User: I have a target sequence and a starting antibody Fv, given as its VH and VL. The target is a LuxR family transcriptional regulator from Gryllotalpicola, possibly just one domain of it.
Target: MPEPHDDYDLTGRELQILGLLAHGLTAAAIGRYLRISDRTVRKHLENSYRKLHCSDRLVAVDRARAAGLLPKLPIVPPSAEARES
Starting Fv: VH: EVQLVESGGGLVQPGGSLRLSCATSGYDFDDLNLHWVRQAPGKGLEWVASIRVVFSYANYNQRFKGRFTISLDKSKRTAYLQMNSLRAEDTAVYYCASLQSRYRDYWGQGTLVTVSS VL: DIQMTQSPSSLSASVGDRVTITCRASQSVYFLGTNSLHWYQQKPGKAPKVLISYASRLQSGVPSRFSGSGSGTDFTLTISSLQPEDFATYYCQHRLSFPYTFGQGTKVEIK

Backbone model:
């Protein structure tokens, strides 16, 4: 059982990355957008998955959305940035 | 040390406007989920609005949407509540609070807004 | 919207009594292994102070006589042995979905 979480202890950076994943960006694209390495993005994702009790990006995004942690509107301009799995 | 300090309360006539400030310290500002909560004299707590700082993503109690707007100045680590078209029933102490799991929930001291002729 | 209903609205008790306050949510506040339910204490003229987060997590510096229990829709705050400084109003709150809402409050008076 997960122990007490408000926002699942996700940091601002972890939320940014989950939001960008929700719009279909790859880890590499996220890294370019945030000016950090692909490896750093993957480390943040690993931490986010642990905090969200999952191991899959689609589940992670779904859980963050269902918890109301991500904005309804895209973090980047809509249709050009949005992607489905 | 973690602190939230509200300011900007005062007396205003019905129909008037007022901007409240919530200055924060002791946090990574982008980690914050800041809330405005109000309490009318002798009444309970009412959630007004919140903002997730990293996204500048605000959410409003529908009772106040359209009259109240949250904004941020990240360079000053400060959130603002712009209140327009104020009514007598908006008279309350307005609290800024940080409500998130990485830190204990912290509340400011509150700032009194009085809407009266 | 999720409504939070507290019971009782007020109570009087003596020092040393066990006090129990309940909070009922109109919909479950359980999500992904946690309950988004928080308890606050507010003394006259002061800001609220968090006592319990996520239904049962006692906040640092809060006396161990305070405890929280429950899951889903029904939650309880217990003060095992009431002290004079516990005279206050207590609120529950959920933060599962917008709008976040508080219970109407429970005023605890010391006889």
């Amino acid at each position: 059982m997960p122990e007490p979480h408000d926002d699942y202890d996700l940091t601002g950076r972890e939320l940014q990355i989950l939001g960008l994943l929700a719009h279909g960006l790859t880890a590499a694209a996220i890294g370019r957008y945030l000016r950090i390495s692909d490896r750093t993005v993957r480390k943040h994702l690993e931490n986010s998955y642990r905090k969200l009790h999952c191991s899959d990006r689609l589940v992670a995004v779904d859980r963050a959305r269902a918890a109301g942690l991500l904005p309804k509107l895209p973090i980047v301009p809509p249709s050009a940035e949005a992607r489905e799995s | 040390e973690v602190q939230l300090v509200e300011s900007g309360g005062g007396l205003v006539q019905p129909g008037g406007s007022l901007r409240l400030s919530c200055a924060t310290s002791g946090y990574d500002f982008d980690d914050l989920n800041l809330h405005w909560v109000r309490q009318a004299p002798g009444k309970g707590l009412e959630w007004v609005a919140s903002i997730r700082v990293v996204f500048s993503y605000a959410n409003y109690n529908q009772r106040f949407k359209g009259r109240f707007t949250i904004s941020l100045d990240k360079s000053k680590r400060t959130a603002y509540l712009q209140m327009n078209s104020l009514r007598a029933e908006d008279t309350a102490v307005y609290y800024c609070a940080s409500l998130q799991s990485r830190y204990r929930d912290y509340w400011g001291q509150g700032t009194l807004v009085t809407v009266s002729s | 919207d999720i409504q939070m209903t507290q019971s009782p609205s007020s109570l009087s008790a003596s020092v040393g009594d066990r006090v129990t306050i309940t909070c009922r949510a109109s919909q479950s506040v359980y999500f992904l292994g946690t309950n988004s339910l928080h308890w606050y204490q507010q003394k006259p003229g002061k800001a609220p102070k968090v006592l319990i987060s996520y239904a049962s997590r006692l906040q640092s510096g809060v006396p161990s006589r305070f405890s929280g229990s429950g899951s889903g829709t029904d939650f309880t705050l217990t003060i095992s042995s009431l002290q004079p400084e516990d005279f206050a109003t207590y609120y529950c709150q959920h933060r599962l979905s917008f709008p976040y809402t508080f219970g109407q409050g429970t005023k605890v008076e010391i006889k």
Where does the antibody sit?

Expert: It sits on the target's N-terminal loop and the helix after it, with a further patch around Ala66 to Pro71. I mark antibody residues H: or L: by chain, numbered sequentially along each; residues without a prefix belong to the target. The structures are modelled, and the direction of every binding change is likewise a computed prediction that no measurement has confirmed.

In the starting model, H:Asp31 (CDR-H1) touches Thr11 and hydrogen-bonds to the backbone of Gly12. In CDR-H2, H:Arg52 lies against Leu15, H:Val54 against Gly12 and Gln16, H:Phe55 against Leu15, Gln16, Leu70 and Pro71, and H:Tyr57 against Pro71. H:Ser101 (CDR-H3) hydrogen-bonds to Asp9. On the light chain, L:Phe31 and L:Leu32 (CDR-L1) cover Ala66, Ala67, Tyr8 and Arg63, L:Thr34 meets His5, and L:Tyr54 (CDR-L2) hydrogen-bonds to Asp6.

User: Take H:D30T together with H:V54H. What happens to binding?

Expert: The pair is disfavored by the calculation, so the parent sequence stays as it was. H:Asp30 makes only slight contact with Gly12, while H:Val54 has a real hydrophobic contact with Gly12 and Gln16. The variant gets no reliable placement, so its new contacts can't be read. Replacing greasy valine with more polar histidine may be part of the loss, but the two mutations aren't separated here.

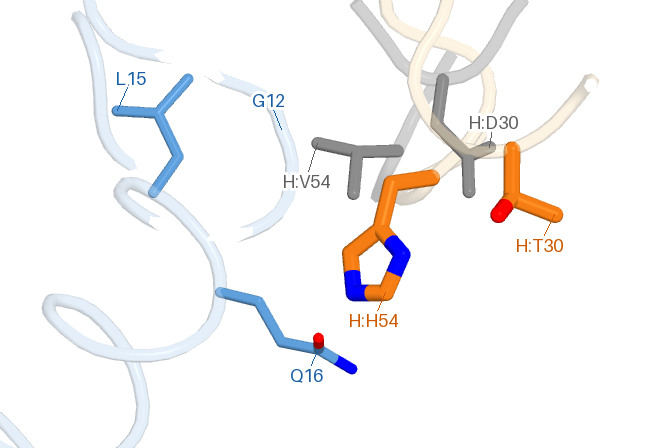
H:V54H and H:D30T near target Gly12, Leu15 and Gln16, with the old side chains gray, the new ones orange and the target blue. Throughout, dashed lines are the polar contacts of just the one model drawn; the description keeps to bonds found in a majority of the models.

User: And H:S101R, in CDR-H3?

Expert: It is predicted to diminish binding, and the parent sequence is unchanged. H:Ser101 hydrogen-bonds to both the side chain and the backbone of Asp9. Arginine's positive charge might seem welcome beside an aspartate, yet the model finds no dependable position for this variant. Size is a plausible reason: arginine is far bulkier than serine.

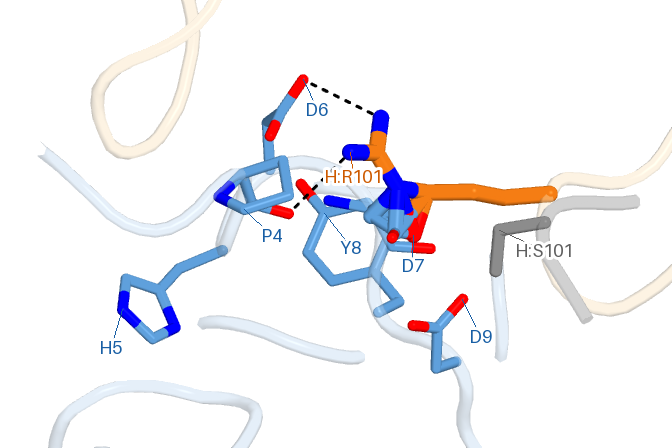
H:S101R and the surrounding target residues Pro4, His5, Asp6, Asp7, Tyr8 and Asp9.

User: What does H:Y57R do at the end of CDR-H2?

Expert: It is strongly favored by the calculation, a large predicted gain, and H:Arg57 joins the parent sequence. H:Tyr57 rests on Pro71; H:Arg57 instead hydrogen-bonds to the backbone of Gly68. The long, polar arginine probably helps by finding that partner, but the whole pose shifts too, so the gain can't be pinned on one contact. H:Asp31 now also bonds to the backbone of Arg13, and H:Arg52 to that of Leu10. H:Phe55 loses Leu70, and L:Tyr54 no longer lies against Asp6.

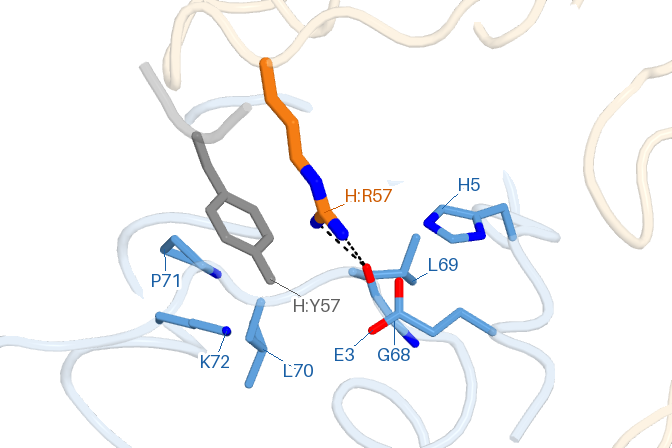
H:Y57R beside target residues Glu3, His5, Gly68, Leu69, Leu70, Pro71 and Lys72.

User: On the light chain, how does L:T34R fare?

Expert: It underperforms the parent sequence in silico and is not kept. L:Thr34, in CDR-L1, sits against Tyr8. L:Arg34 keeps that contact and adds a salt bridge with Asp9, which on its own looks like an improvement. Meanwhile L:Tyr54 loses its hydrogen bond to the backbone of Asp9, so the bulky newcomer may be disturbing a useful neighbor.

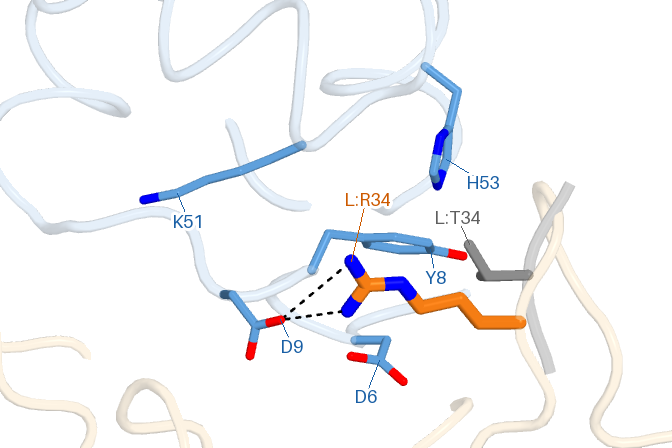
L:T34R facing target residues Asp6, Tyr8, Asp9, Lys51 and His53.

User: Suppose the same position becomes acidic, L:T34D, alongside H:Y103R?

Expert: The predicted effect is roughly neutral, so the parent sequence carries on without either mutation. L:Asp34 still touches Tyr8 and gains a hydrogen bond to His53. H:103 has no lasting target contact as tyrosine or as arginine. Elsewhere, H:Phe55 loses Gln16 and H:Arg102 comes near the like-charged Arg50. Such gains and losses may offset one another, but the pair doesn't show what each mutation does alone.

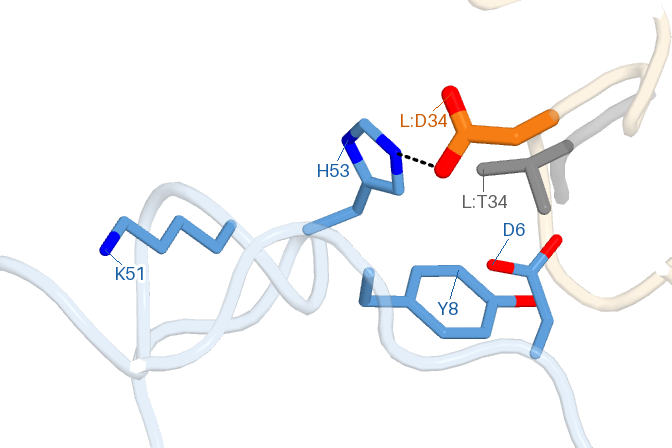
L:T34D near target residues Asp6, Tyr8, Lys51 and His53.

User: With H:Arg57 in place, what about H:S101R again?

Expert: The predicted loss is large this time, and H:Ser101 stays. In the shifted pose this serine has no lasting contact of its own, so no lost bond accounts for the result. The variant again lacks a trustworthy placement. Arginine's bulk remains a reasonable suspect, since the nearby acidic residues should otherwise suit its charge.

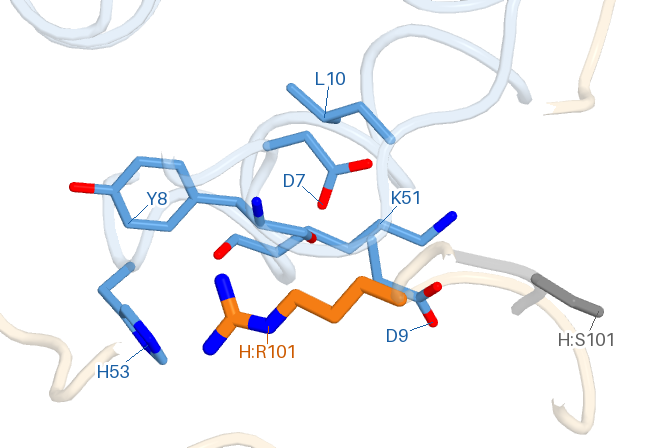
H:S101R, laid onto the earlier design's pose, near target Asp7, Tyr8, Asp9, Leu10, Lys51 and His53.

User: Next, L:Y54E in CDR-L2?

Expert: This one is disfavored by the calculation, and the parent sequence keeps its tyrosine. L:Tyr54 lies against Tyr8 and Asp9 and hydrogen-bonds to Asp7 and to the backbone of Asp9. Glutamate loses all of that and leaves a negative charge close to Asp9, also negative. Repulsion, along with the missing aromatic ring, likely contributes.

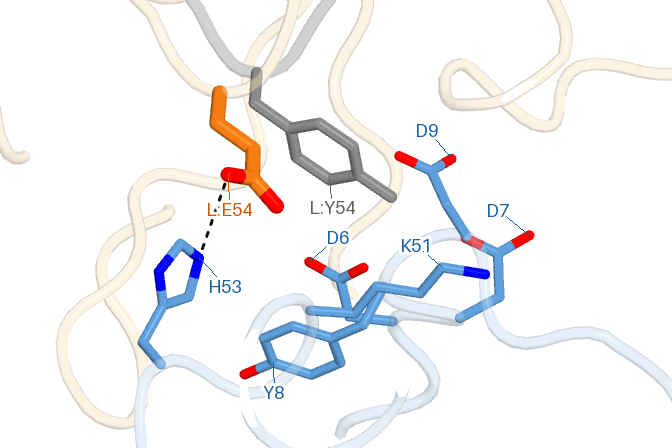
L:Y54E among target residues Asp6, Asp7, Tyr8, Asp9, Lys51 and His53.

User: What if CDR-H2 takes H:F55I and H:R57K together?

Expert: Binding is predicted to diminish strongly, and neither mutation is carried forward. H:Phe55 covers Leu15, Gln16 and Pro71, while H:Arg57 bonds to the backbone of Gly68. No confident new contacts emerge for either replacement. Isoleucine lacks phenylalanine's flat aromatic ring, and lysine has fewer hydrogen-bonding groups than arginine; either change could matter, and this variant can't say which does.

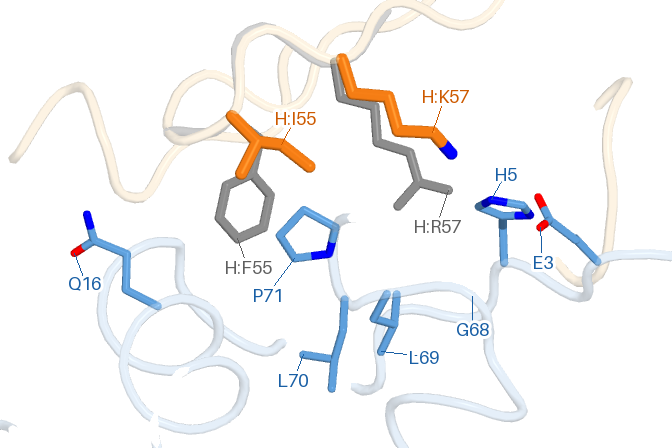
H:F55I and H:R57K, laid onto the earlier design's pose, with target Glu3, His5, Gln16, Gly68, Leu69, Leu70 and Pro71.

User: Back at L:54, does an uncharged side chain behave differently, as in L:Y54M?

Expert: It is strongly disfavored in silico, so tyrosine remains in the parent sequence. Methionine brings no negative charge, so repulsion can't be the whole story at this position. It does lack tyrosine's ring and hydroxyl, the features suited to touching Tyr8 and Asp9 while hydrogen-bonding to Asp7. The model gives no firm placement from which to read methionine's own contacts.

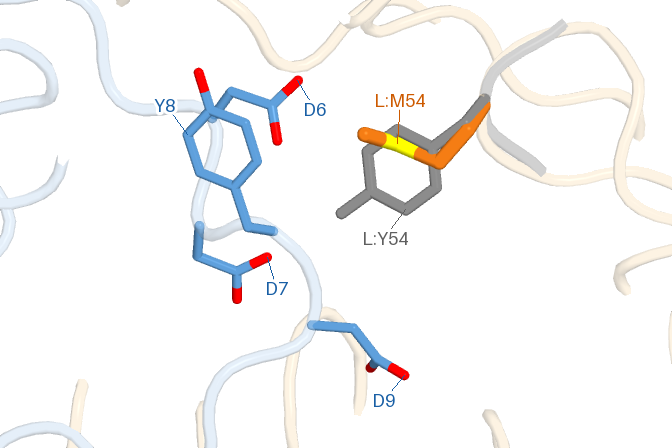
L:Y54M, laid onto the earlier design's pose, beside target residues Asp6, Asp7, Tyr8 and Asp9.

User: How does H:V54S do on its own?

Expert: It falls far short of the parent sequence in the predictions and is dropped. H:Val54 sits against Gly12 and Gln16; H:Ser54 retains only a slight touch on Gly12, and H:Phe55 loses Gln16 as well. A new hydrogen bond from H:Gln100 to the backbone of Leu10 doesn't make up for it. Serine is smaller and more polar than valine, so lost hydrophobic contact is the likely reason.

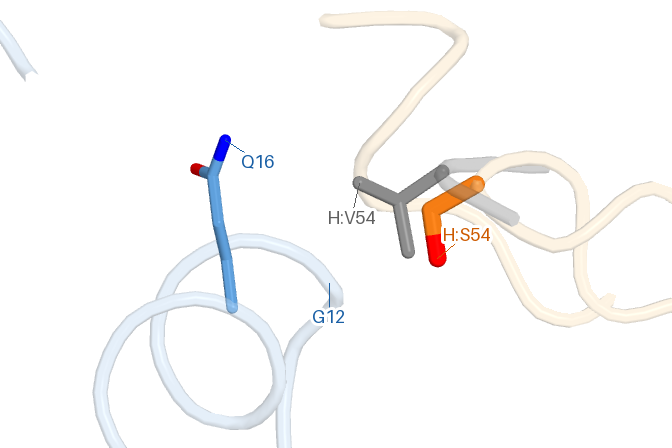
H:V54S near target residues Gly12 and Gln16.

User: And H:D30G combined with H:S101Q?

Expert: The predicted effect is strongly negative, leaving the parent sequence unchanged. Position H:30 merely grazes Gly12 before and after. H:Gln101 even gains a hydrogen bond from its own backbone to Asp9, so the listed contacts don't explain the loss. Glutamine is larger than serine, which may matter, but the two mutations came together.

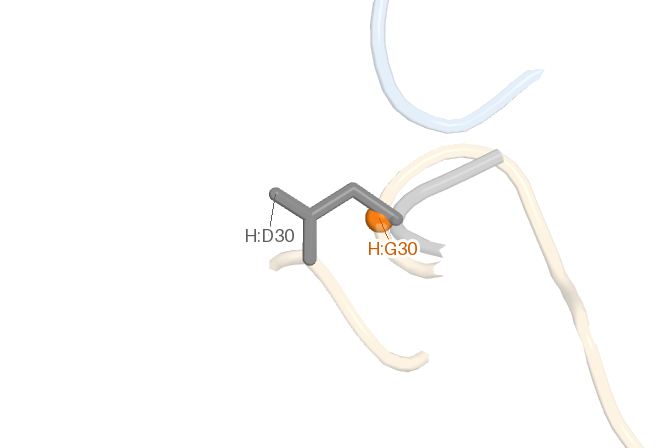
H:D30G, with no target residue close enough to be drawn.

User: One residue earlier in CDR-H3, what does H:Q100H do?

Expert: It is predicted to diminish binding, and glutamine is retained. H:Gln100 hydrogen-bonds to Asp7, whereas H:His100 makes only light contact with Asp9 and Leu10. H:Arg102 moves against Asp9 and L:Leu96 gains a backbone bond with Asp6, but these don't rescue the prediction. The lost polar link to Asp7 is the simplest explanation.

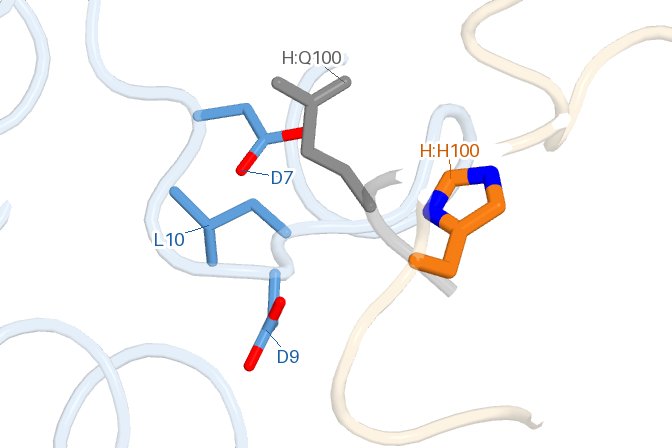
H:Q100H near target residues Asp7, Asp9 and Leu10.

User: Can an aromatic replace arginine in CDR-H2, as in H:R52Y?

Expert: The calculation disfavors it by a wide margin, and H:Arg52 stays in the parent sequence. That arginine hydrogen-bonds to the backbone of Leu10 and lies along Leu15. Tyrosine gives no dependable pose to compare. It also lacks arginine's positive charge, which probably suits a surface rich in aspartates.

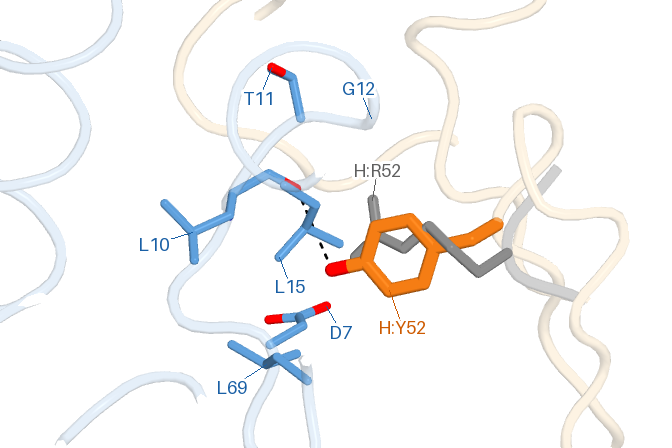
H:R52Y with target residues Asp7, Leu10, Thr11, Gly12, Leu15 and Leu69.

User: Now CDR-L3: L:L96S plus L:S97P?

Expert: This pair outperforms the parent sequence in silico, and both mutations are carried forward with H:Arg57. L:Leu96 has a backbone-to-backbone bond with His5; L:Ser96 instead hydrogen-bonds to the His5 side chain and rests against it. L:Pro97 also makes fuller contact with His5 than serine does. Better engagement of that histidine is a reasonable explanation, though the two contributions aren't separated. H:Asn59 also reaches Pro4, while L:Tyr54 gives up its bond to Asp7.

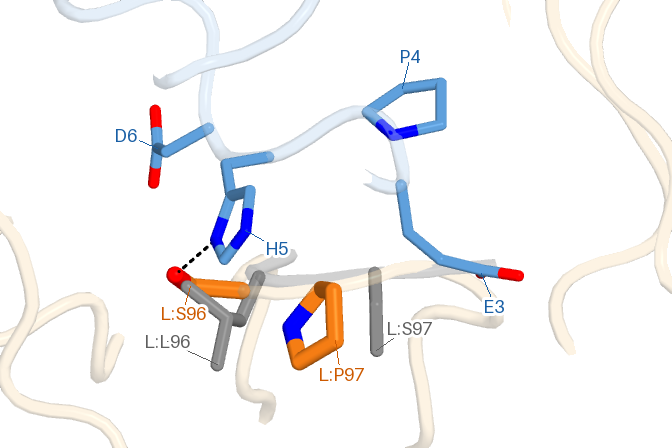
L:L96S and L:S97P around target residues Glu3, Pro4, His5 and Asp6.

User: What follows from H:D31V with H:S101K?

Expert: A large predicted loss, and neither mutation is kept. H:Asp31 touches Thr11 and hydrogen-bonds to the backbone of Gly12 and Arg13; H:Ser101 hydrogen-bonds to Asp9. The variant has no reliable pose. Valine's side chain can't form aspartate's hydrogen bonds, which may well hurt, but the lysine arrives at the same time, so the blame can't be divided.

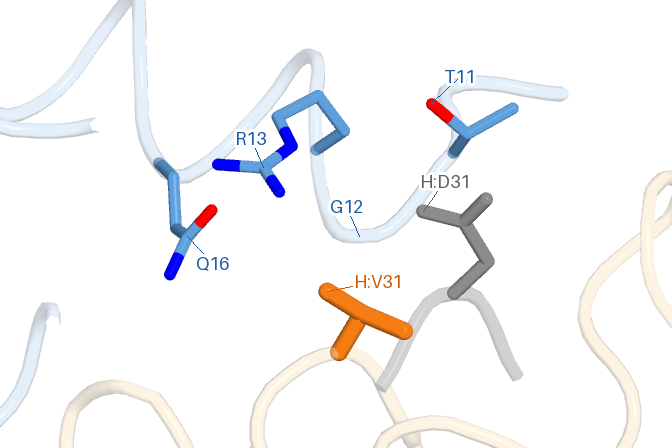
H:D31V near target residues Thr11, Gly12, Arg13 and Gln16.

User: Then H:D31I alone?

Expert: It too is strongly disfavored by the calculation, so H:Asp31 stays. Isoleucine touches Gly12 but loses the hydrogen bonds to the Gly12 and Arg13 backbones. The pose shifts, and H:Arg52 trades its salt bridge with Asp7 for contacts with Asp6. Here a greasy side chain alone is enough for a large predicted loss, probably because it can't replace aspartate's polar bonds.

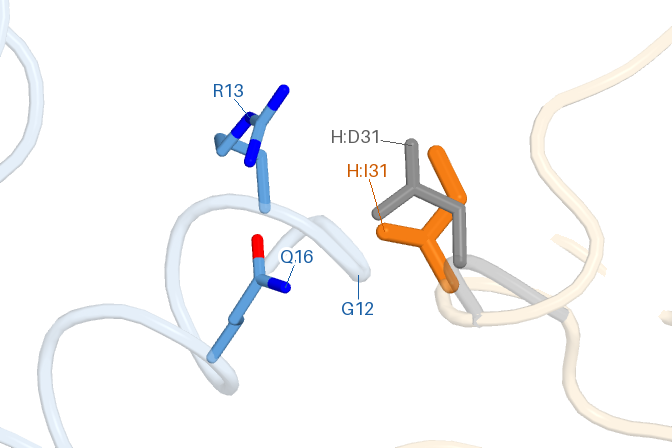
H:D31I, with the old binder laid onto the new pose, near target Gly12, Arg13 and Gln16.

User: What about a positive charge at the other end of CDR-H1, H:N33K?

Expert: It is predicted to boost binding, and H:Lys33 joins the parent sequence. Curiously, H:Asn33 has a hydrogen bond to Asp7 that lysine doesn't keep; H:Lys33 only skims that residue. Attraction between opposite charges may help without a formed salt bridge, but the contacts alone don't explain the gain.

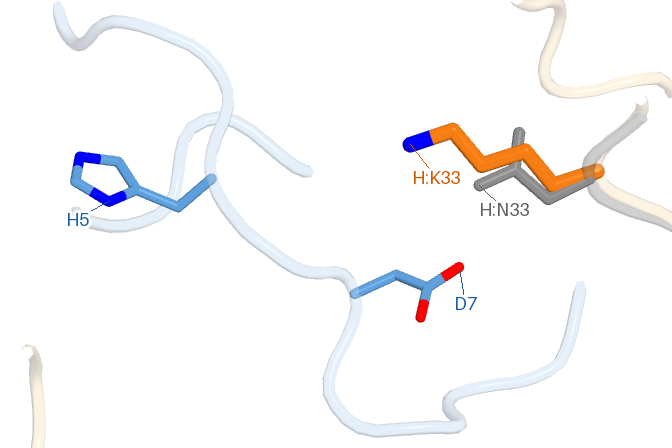
H:N33K beside target residues His5 and Asp7.

User: And L:Y100I in CDR-L3?

Expert: It underperforms the parent sequence, which keeps its tyrosine. L:Tyr100 makes only light contact with Pro4 and His5, and isoleucine makes no lasting one. L:Ser96 also loses its hydrogen bond to His5. Losing the aromatic ring may weaken this corner of the interface.

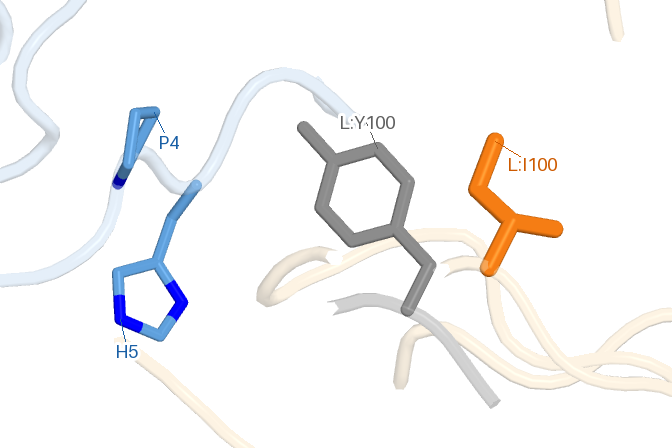
L:Y100I near target residues Pro4 and His5.

User: Which sequence is best overall, and what does this target want from a binder?

Expert: The best is the parent sequence with H:N33K, H:Y57R, L:L96S and L:S97P, predicted to bind far better than the start.
Final Fv: VH: EVQLVESGGGLVQPGGSLRLSCATSGYDFDDLKLHWVRQAPGKGLEWVASIRVVFSRANYNQRFKGRFTISLDKSKRTAYLQMNSLRAEDTAVYYCASLQSRYRDYWGQGTLVTVSS VL: DIQMTQSPSSLSASVGDRVTITCRASQSVYFLGTNSLHWYQQKPGKAPKVLISYASRLQSGVPSRFSGSGSGTDFTLTISSLQPEDFATYYCQHRSPFPYTFGQGTKVEIK

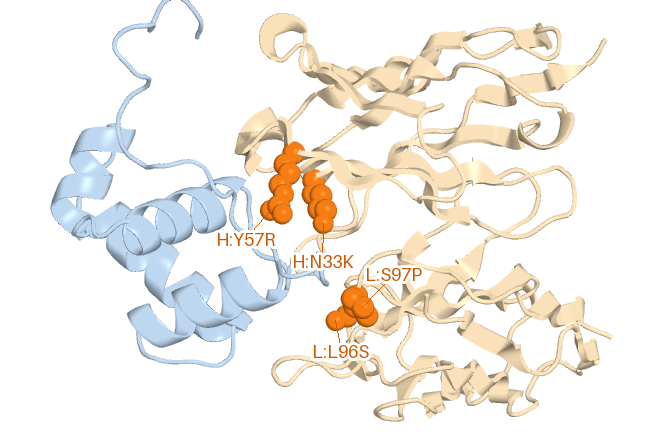
The whole final complex, with the target pale blue, the binder pale orange and the side chains that differ from the start shown as orange spheres.

The predictions favor a binder that pairs polar and charged groups with the acidic N-terminal loop while keeping a hydrophobic contact on the neighboring helix. In the heavy chain, keep aspartate at H:31 for the Gly12 and Arg13 backbones, arginine at H:52 for Asp7 and Leu10, and valine at H:54 against Gly12. Arginine at H:57 reaches the backbone near Gly68, and lysine is favored at H:33. H:Phe55 covers Leu15, Gln16 and Pro71, but its own importance is untested, because it changed only alongside H:57.

In the light chain, tyrosine suits L:54, where neither an acid nor a flexible greasy chain replaces it. Serine and proline at L:96 and L:97 work as a pair around His5, and tyrosine is preferred at L:100.

Avoid greasy residues at H:31 and polar ones at H:54, though histidine there was only seen with a second mutation. Keep H:101 small: arginine is disfavored twice on its own, while glutamine and lysine fail only in combinations. Keep glutamine at H:100. Above all, don't add positive charge just because aspartates are nearby. It is favored at H:33 but disfavored at H:101 and L:34, so the predictions reward charge only where the position accommodates it.